User: The target is the RNA polymerase alpha subunit C-terminal domain-containing protein, and the sequence here may be only one domain of it.
Target sequence: MRATLTREELFLLRTPVGNLPASRKLRRGCAQMGFRTLQEIMELGWGKLIHQQGFTYRWMNELTALLEQYQLLHLLQANPSADYR
The starting design is an antibody Fv, heavy and light: VH: EVQLQESGPSLVKPSQTLSLTCSVTGDSISSKSWSWIRKFPGNKLEYMGYIGYFGSTYYHPSLKSRISITRDTSKNQHYLQLSSVTTEDTATYYCANTANGYWGEGTLVTVSA VL: DIVLTQSPATLSVTPGDSVSLSCRASQSVGMLLHWYQQKSHESPRLLIKYARQSMSGIPSRFSGSGSGTDFTLSINSVETEDFGMYFCQQVAGRISTFGGGTKLEIK

Modelled complex:
Amino acid sequence: MRATLTREELFLLRTPVGNLPASRKLRRGCAQMGFRTLQEIMELGWGKLIHQQGFTYRWMNELTALLEQYQLLHLLQANPSADYR
Amino acid sequence: EVQLQESGPSLVKPSQTLSLTCSVTGDSISSKSWSWIRKFPGNKLEYMGYIGYFGSTYYHPSLKSRISITRDTSKNQHYLQLSSVTTEDTATYYCANTANGYWGEGTLVTVSA
Amino acid sequence: DIVLTQSPATLSVTPGDSVSLSCRASQSVGMLLHWYQQKSHESPRLLIKYARQSMSGIPSRFSGSGSGTDFTLSINSVETEDFGMYFCQQVAGRISTFGGGTKLEIK
Repeated sequence: MRATLTREELFLLRTPVGNLPASRKLRRGCAQMGFRTLQEIMELGWGKLIHQQGFTYRWMNELTALLEQYQLLHLLQANPSADYR
Repeated sequence: EVQLQESGPSLVKPSQTLSLTCSVTGDSISSKSWSWIRKFPGNKLEYMGYIGYFGSTYYHPSLKSRISITRDTSKNQHYLQLSSVTTEDTATYYCANTANGYWGEGTLVTVSA
Repeated sequence: DIVLTQSPATLSVTPGDSVSLSCRASQSVGMLLHWYQQKSHESPRLLIKYARQSMSGIPSRFSGSGSGTDFTLSINSVETEDFGMYFCQQVAGRISTFGGGTKLEIK
């Protein structure tokens, strides 16, 4: 059974990070690592994310807080399926 | 400072609908998601559901047939309705934003004939 | 649902003792676990978020550790104000769940 995303979840995942109320640190880290949207991060998964050039745990903390605010934490998996692609 | 306050009746009869209001000050409710959580006698906590940033809702599957979470952004309030209550719904009800550690004071609701 | 099992259910200690409270998850939640203190007639107070991150204003005697399925809240040199209930919460699932709590009481 594939994951079912709500319309709000899809909208938020596809919204450029620059258009979200993200912290300066979160925005800067996304730009440095080449992430335009949360969907790109979710497709990578945290198992690979922690090895990205430019990754810091401070940036990860900001990401996690934003994801919890939007009720998106359950979508950040260690090894996500290709369904996000 | 963000503050949350629950209000509503403290006594509800079985089969009726429990209705609670969460009033929020210090922030706009449209800027965050908001949850309802209840604490049963014996200290068991249950996450009942949430209303999201854009108003979408998600409910605990065991409550889905009986629960409704709504909001009124002009009043800066969100609401819980739980229909067809029984004595097993007796609990202290909290509104919360757990991402920031914001919790209301809680309100005890007793379901009794 | 992700089940969180806290142990022991009750922990009786003398002020000055150091203690550890356990929370075990039925499946991995990574680091996505919070710890709360709740005293009688109060709302839950967030102590530690994301397994290890102390909230502002929390005394340094509180610390969190663990990841995956096994988590620990440590209290170094318990003070009289620390007695009360402690709950863990997972935020990895779409619906959050809480542990059953550990009561910390005076011996």
Where does this antibody sit on the target?

Expert: On a mostly helical face with an acidic streak. Everything said here about structure and effect is what a structure prediction model expects, and real binding may differ. Numbering runs sequentially along each chain.

The heavy chain covers one side. The backbones of its Tyr53, Phe54 and Ser56 hydrogen bond to target Glu8, Phe54 also rests against target Phe11 and Leu12, and Ser33 hydrogen bonds to target Gln69 and Gln71. The light chain covers the other side: Leu32 touches target Leu73, Tyr50 meets target Thr64 and Glu68, and Arg94 forms a salt bridge with target Glu9. This design is the first incumbent.

User: Take light CDR-L1 first. What does V29I/G30L do?

Expert: It is favored by the calculation and becomes the incumbent. Neither original residue has a steady contact with the target. Leu30 now lies against target Trp46 and Gln77, while Ile29 only grazes Gln77. The likely reason is the added greasy surface beside Trp46, though the two edits come together and can't be ranked against each other.

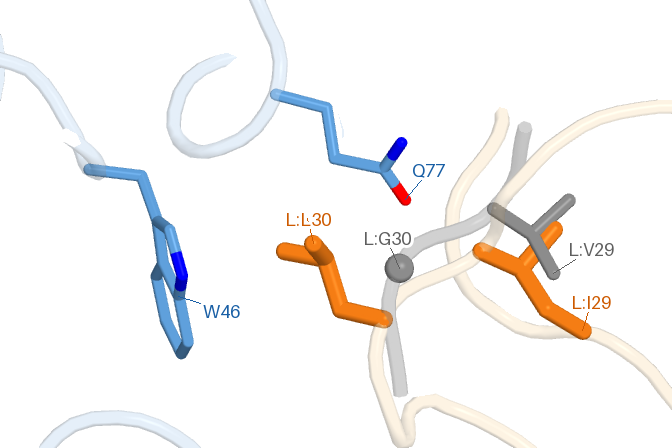
Light V29I and G30L near target Trp46 and Gln77, with old side chains in gray, new ones in orange and target residues in blue. Dashes in these pictures mark polar contacts in a single prediction; the discussion ignores those that don't recur across predictions.

User: Next, a four-part design: heavy Y50R/Y53Q in CDR-H2, with light S28T in CDR-L1 and R94Y in CDR-L3.

Expert: This one is predicted to be severely damaging, so the incumbent stays. In the incumbent, heavy Tyr50 rests on target Gln71 and heavy Tyr53 on target Tyr70. The backbone of light Ser28 hydrogen bonds to target Gln77, and light Arg94 pairs with target Glu9. The model can't place the variant with confidence, so there are no new contacts to read. Losing the positive charge opposite Glu9 may contribute, but four edits share the blame.

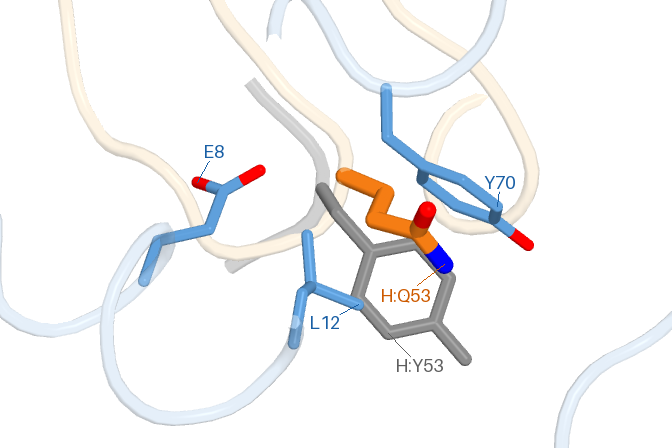
Heavy Y53Q, laid onto the earlier design's pose, near target Glu8, Leu12 and Tyr70.

User: What about heavy S35E in CDR-H1, heavy Y53N/F54S in CDR-H2 and light G93D in CDR-L3, all together?

Expert: The calculation strongly disfavors the set, and the incumbent is unchanged. Heavy Phe54 starts out against target Glu8 and Phe11, and heavy Tyr53 against Tyr70, whereas heavy Ser35 and light Gly93 have only marginal contact. Again no reliable placement emerges. A plausible factor is that serine at 54 gives up the hydrophobic side chain that faces Phe11, but no single edit is isolated.

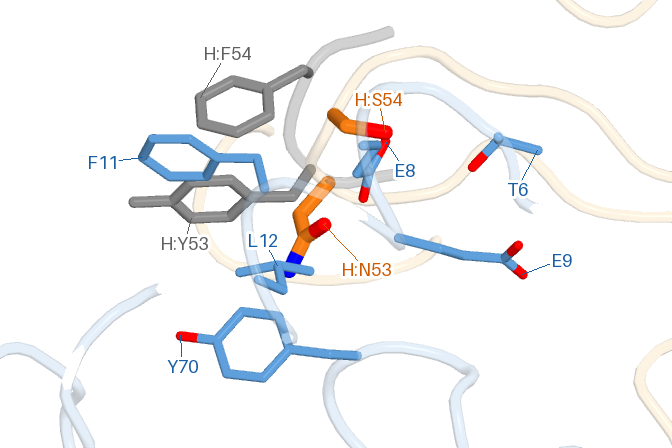
Heavy Y53N and F54S, laid onto the earlier design's pose, near target Thr6, Glu8, Glu9, Phe11, Leu12 and Tyr70.

User: Now a single edit in light CDR-L3, V91L. Is one extra carbon harmless?

Expert: Not here: it is predicted to be damaging, and Val91 is kept. Yet Leu91 touches the same target residues as Val91, Glu68 and Leu73, and the heavy chain even gains hydrogen bonds to Glu68 from Thr98 and from the backbone of Ala99. The contacts don't explain the result.

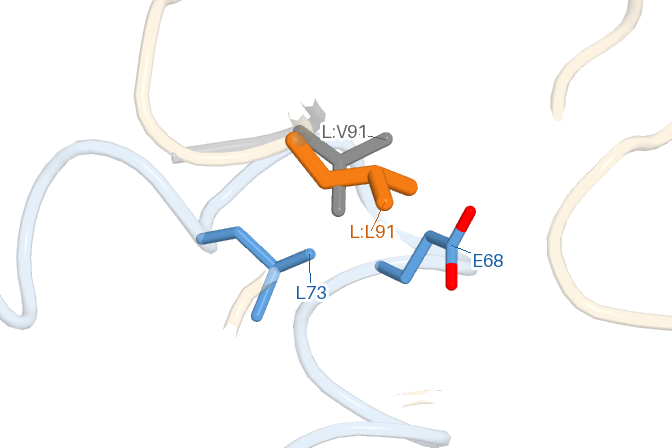
Light V91L near target Glu68 and Leu73.

User: Back to light CDR-L1, with L32W alone.

Expert: L32W is predicted to be advantageous, and it is carried forward. Leu32 meets only target Leu73. Trp32 reaches Trp46, Met60, Thr64, Leu73 and Leu76, and it hydrogen bonds to Thr64. Some neighboring contacts go, including the hydrogen bond from light Gln53 to target Asn61. The gain probably reflects a large aromatic side chain covering much more of a hydrophobic patch.

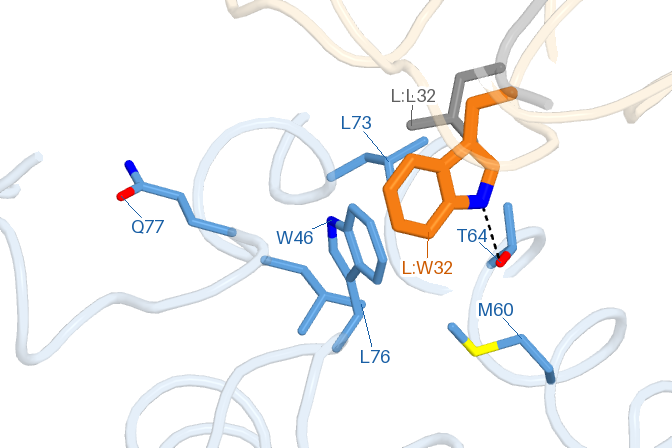
Light L32W near target Trp46, Met60, Thr64, Leu73, Leu76 and Gln77.

User: With Trp32 in place, how does V91H/R94N in light CDR-L3 do?

Expert: The pair is disfavored by the calculation, leaving the incumbent as it is. Arg94 gives up its salt bridge with target Glu9 and its contact with His74, and Asn94 touches Met1 instead. His91 makes only light contact with Glu68, Gln71 and Leu73. The whole binder also moves, and heavy Ser56 loses its hydrogen bond to Glu8. An uncharged residue at 94 can't replace the salt bridge, which may be part of the cost, though His91 could contribute too.

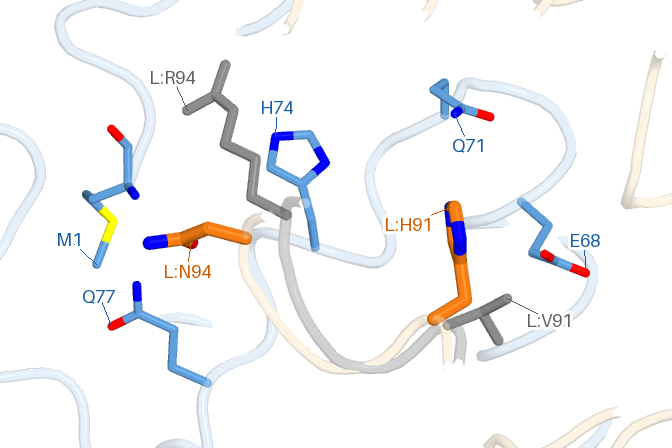
Light R94N and V91H, with the old binder laid onto the new pose, near target Met1, Glu68, Gln71, His74 and Gln77.

User: Heavy CDR-H2 again: S56N by itself?

Expert: It is predicted to be tolerated, with essentially no change, so the incumbent stays. That is notable, because Ser56 hydrogen bonds to target Glu8 through both backbone and side chain, and Asn56 has no steady contact at all. Those hydrogen bonds seem to add little in this model.

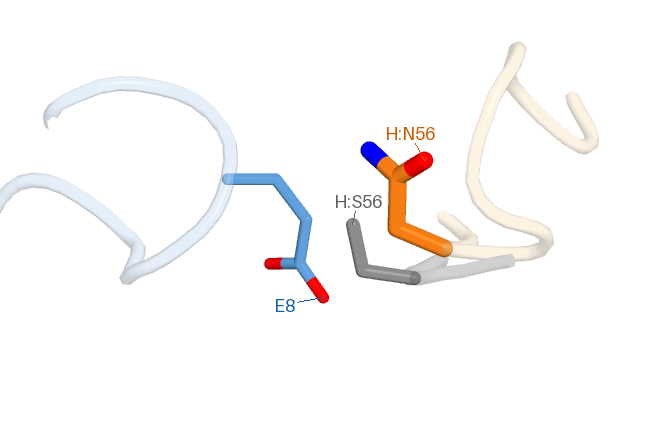
Heavy S56N near target Glu8.

User: And light R94Y, this time without the other edits?

Expert: On its own, R94Y is predicted to be damaging, so Arg94 remains. Tyr94 still touches target His74 and adds Met1 and Ala3, but the salt bridge with Glu9 is gone and the binder shifts. Heavy Tyr58 picks up a hydrogen bond to Glu9, while heavy Ser33 loses its bond to the Gln69 backbone. The simplest inference is that charge matters more than aromatic surface at this position.

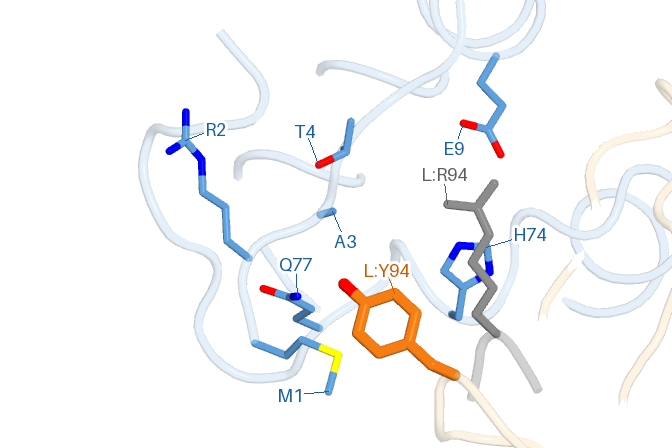
Light R94Y near target Met1, Arg2, Ala3, Thr4, Glu9, His74 and Gln77.

User: What if heavy S56N is combined with A99H in CDR-H3?

Expert: This design is favored by the calculation and becomes the new incumbent. His99 stays against target Glu68, as Ala99 does, and Asn56 only brushes Gln71. Heavy Ser33 loses its hydrogen bonds to Gln69 and Gln71, while the backbone of heavy Tyr53 gains one to Gln71. Since S56N alone changes almost nothing against the same incumbent, A99H probably supplies the benefit, perhaps because histidine is larger and more polar beside an acidic residue.

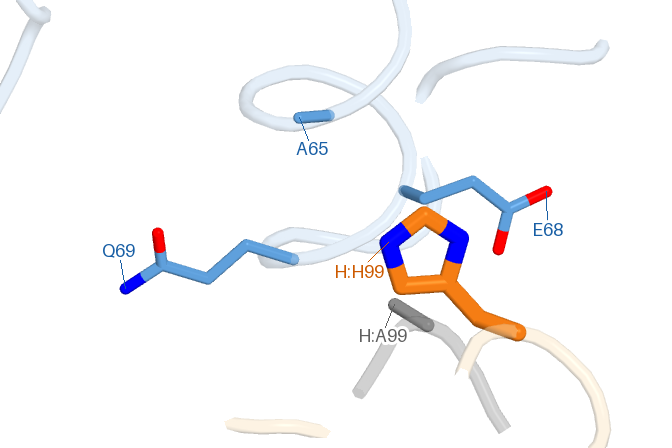
Heavy A99H near target Ala65, Glu68 and Gln69.

User: Next, heavy Y53E in CDR-H2 with light S28N in CDR-L1 and light V91P/G93Q in CDR-L3.

Expert: The combination is predicted to be severely damaging and is dropped. In the incumbent, heavy Tyr53 lies against target Tyr70, light Ser28 touches Trp46, and light Val91 and Gly93 contribute only marginal contacts. The model finds no trustworthy arrangement for the variant. Glutamate at 53 gives up an aromatic ring beside Tyr70, which may hurt, but the other three edits can't be cleared.

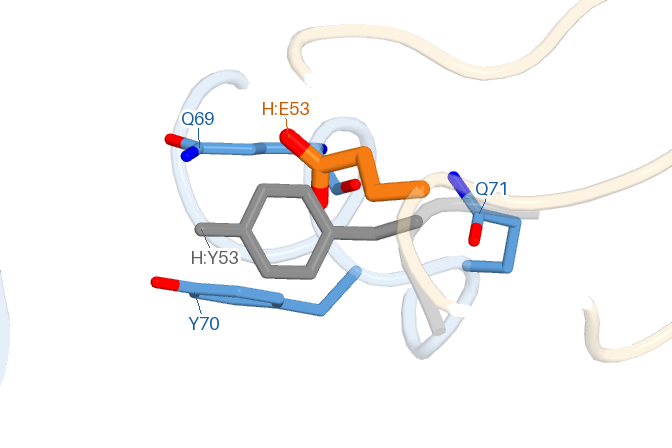
Heavy Y53E, laid onto the earlier design's pose, near target Gln69, Tyr70 and Gln71.

User: How about heavy S33D in CDR-H1, heavy Y50T/Y53L in CDR-H2 and light L30W in CDR-L1?

Expert: The calculation disfavors it by a wide margin, and the incumbent holds. Heavy Ser33 and Tyr50 both rest on target Gln71, heavy Tyr53 on Tyr70, and light Leu30 on Trp46 and Ile50. With all four changed, the predicted placement is unreliable. Removing two tyrosines strips aromatic surface from the heavy side, a possible cause, but the effect of Trp30 itself stays unknown.

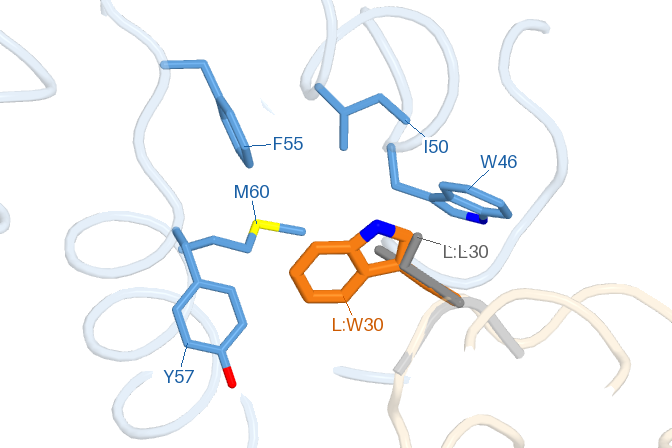
Light L30W near target Trp46, Ile50, Phe55, Tyr57 and Met60.

User: Then heavy H99S in CDR-H3, with light L30G/W32L in CDR-L1 and V91A in CDR-L3?

Expert: It is predicted to be strongly damaging, so none of it is kept. His99 touches target Glu68, Leu30 covers Trp46 and Ile50, and Trp32 spans Trp46, Met60, Leu73 and Leu76 while hydrogen bonding to Thr64. The variant has no dependable pose. All four edits shrink a side chain, so lost contact surface is a reasonable inference, without saying which loss matters most.

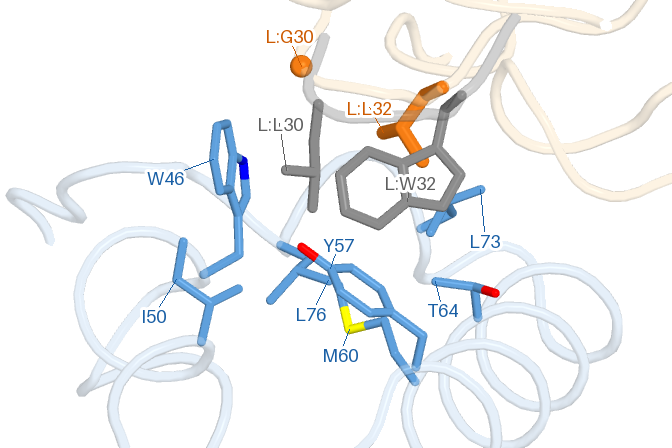
Light W32L and L30G near target Trp46, Ile50, Tyr57, Met60, Thr64, Leu73 and Leu76.

User: Does heavy N56Y in CDR-H2 with light Y50K in CDR-L2 do anything useful?

Expert: Far from it: the pair is predicted to be severely damaging, and the incumbent continues. Heavy Asn56 only skims target Gln71, while light Tyr50 rests on Thr64. Once more the model offers no convincing placement. Lysine lacks the ring that tyrosine sets against Thr64, which may matter, but Tyr56 could be equally responsible.

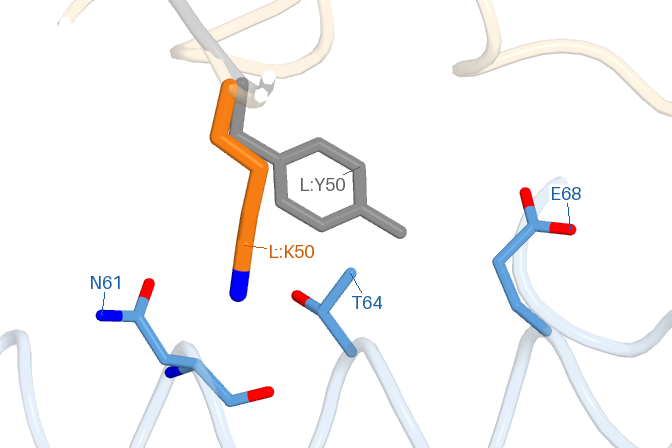
Light Y50K, laid onto the earlier design's pose, near target Asn61, Thr64 and Glu68.

User: Consider heavy G52Y/Y53W in CDR-H2 with light S28T in CDR-L1 and light R94K in CDR-L3.

Expert: This is heavily disfavored by the calculation, and the incumbent stays, although the new contacts look respectable. Heavy Tyr52 rests on target Gln71, heavy Trp53 on Leu12 and Tyr70, and light Thr28 still on Trp46. Lys94 keeps its contact with His74 but not the salt bridge with Glu9, and the binder shifts. That lost pairing may contribute, yet the contacts don't account for so large a drop.

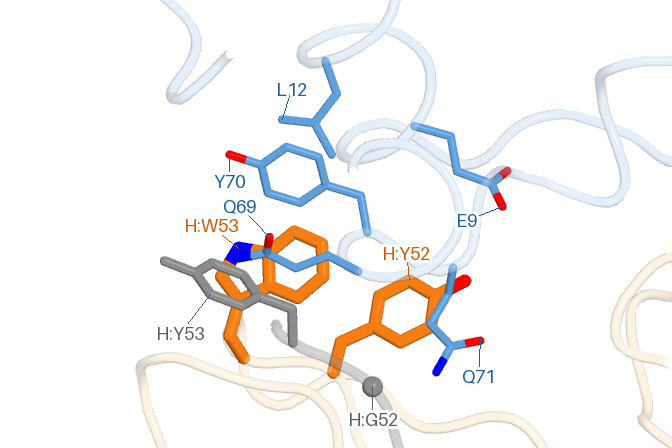
Heavy Y53W and G52Y near target Glu9, Leu12, Gln69, Tyr70 and Gln71.

User: And heavy F54L in CDR-H2 with light S28G/M31F in CDR-L1 and light V91L in CDR-L3?

Expert: The set is predicted to be advantageous and replaces the incumbent. Light Phe31 keeps the contacts of Met31 with target Tyr57 and Met60, and light Leu30 now reaches Met60 too. Elsewhere contact thins: heavy Leu54 only grazes Glu8 where Phe54 also covers Leu12 and Tyr70, light Gly28 and Leu91 touch lightly, and heavy Tyr53 loses its backbone hydrogen bond to Gln71. An aromatic ring at 31 suits Tyr57 and Met60 and may help, but the edits aren't separated.

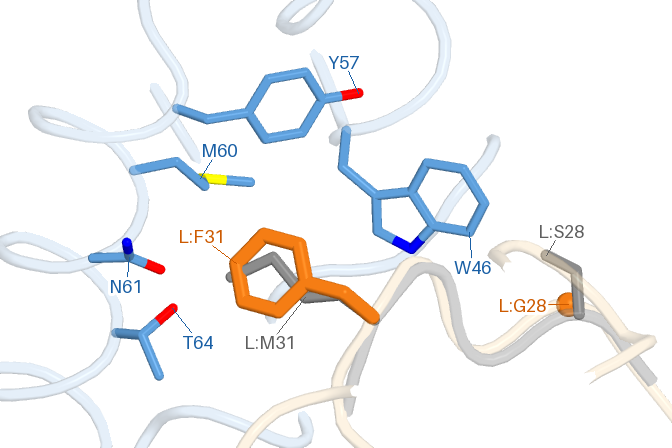
Light M31F and S28G near target Trp46, Tyr57, Met60, Asn61 and Thr64.

User: So which design is best overall?

Expert: This latest incumbent, which the calculation favors over the starting design by a large margin, with a confidently predicted interface.
Final design, heavy and light: VH: EVQLQESGPSLVKPSQTLSLTCSVTGDSISSKSWSWIRKFPGNKLEYMGYIGYLGNTYYHPSLKSRISITRDTSKNQHYLQLSSVTTEDTATYYCANTHNGYWGEGTLVTVSA VL: DIVLTQSPATLSVTPGDSVSLSCRASQGILFWLHWYQQKSHESPRLLIKYARQSMSGIPSRFSGSGSGTDFTLSINSVETEDFGMYFCQQLAGRISTFGGGTKLEIK

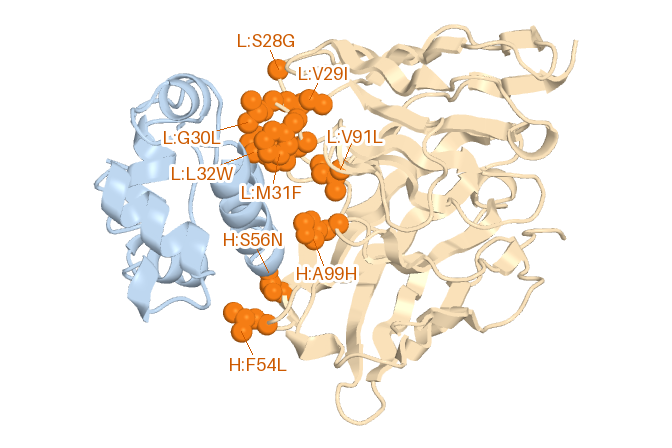
The whole final complex, with the target in pale blue, the binder in pale orange and the side chains that differ from the start as orange spheres.

User: What, then, does this target want from a binder?

Expert: The predictions favor a greasy, aromatic light CDR-L1 over target Trp46, Tyr57, Met60, Leu73 and Leu76. Trp32 has the clearest support, since L32W is advantageous alone. Leucine at light 30 and phenylalanine at light 31 fit the same patch, but each arrives with other edits.

Light 94 should stay arginine, facing target Glu9. Tyrosine there is damaging alone, and asparagine and lysine appear only in losing combinations. At heavy 99, histidine beside target Glu68 looks better than alanine.

Tyrosines at heavy 50, heavy 53 and light 50 are best kept, resting on target Gln71, Tyr70 and Thr64. Every design that replaces one loses badly, though always alongside other edits. Heavy 56 accepts asparagine, and heavy 54 accepts leucine in a winning set, while serine at 54 appears only in a losing one.

Light 91 depends on context: leucine is damaging alone but acceptable in the final set. It is also prudent to avoid adding acidic residues near target Glu8, Glu9 and Glu68. Every design that does so fares far worse, although none tests the added charge alone.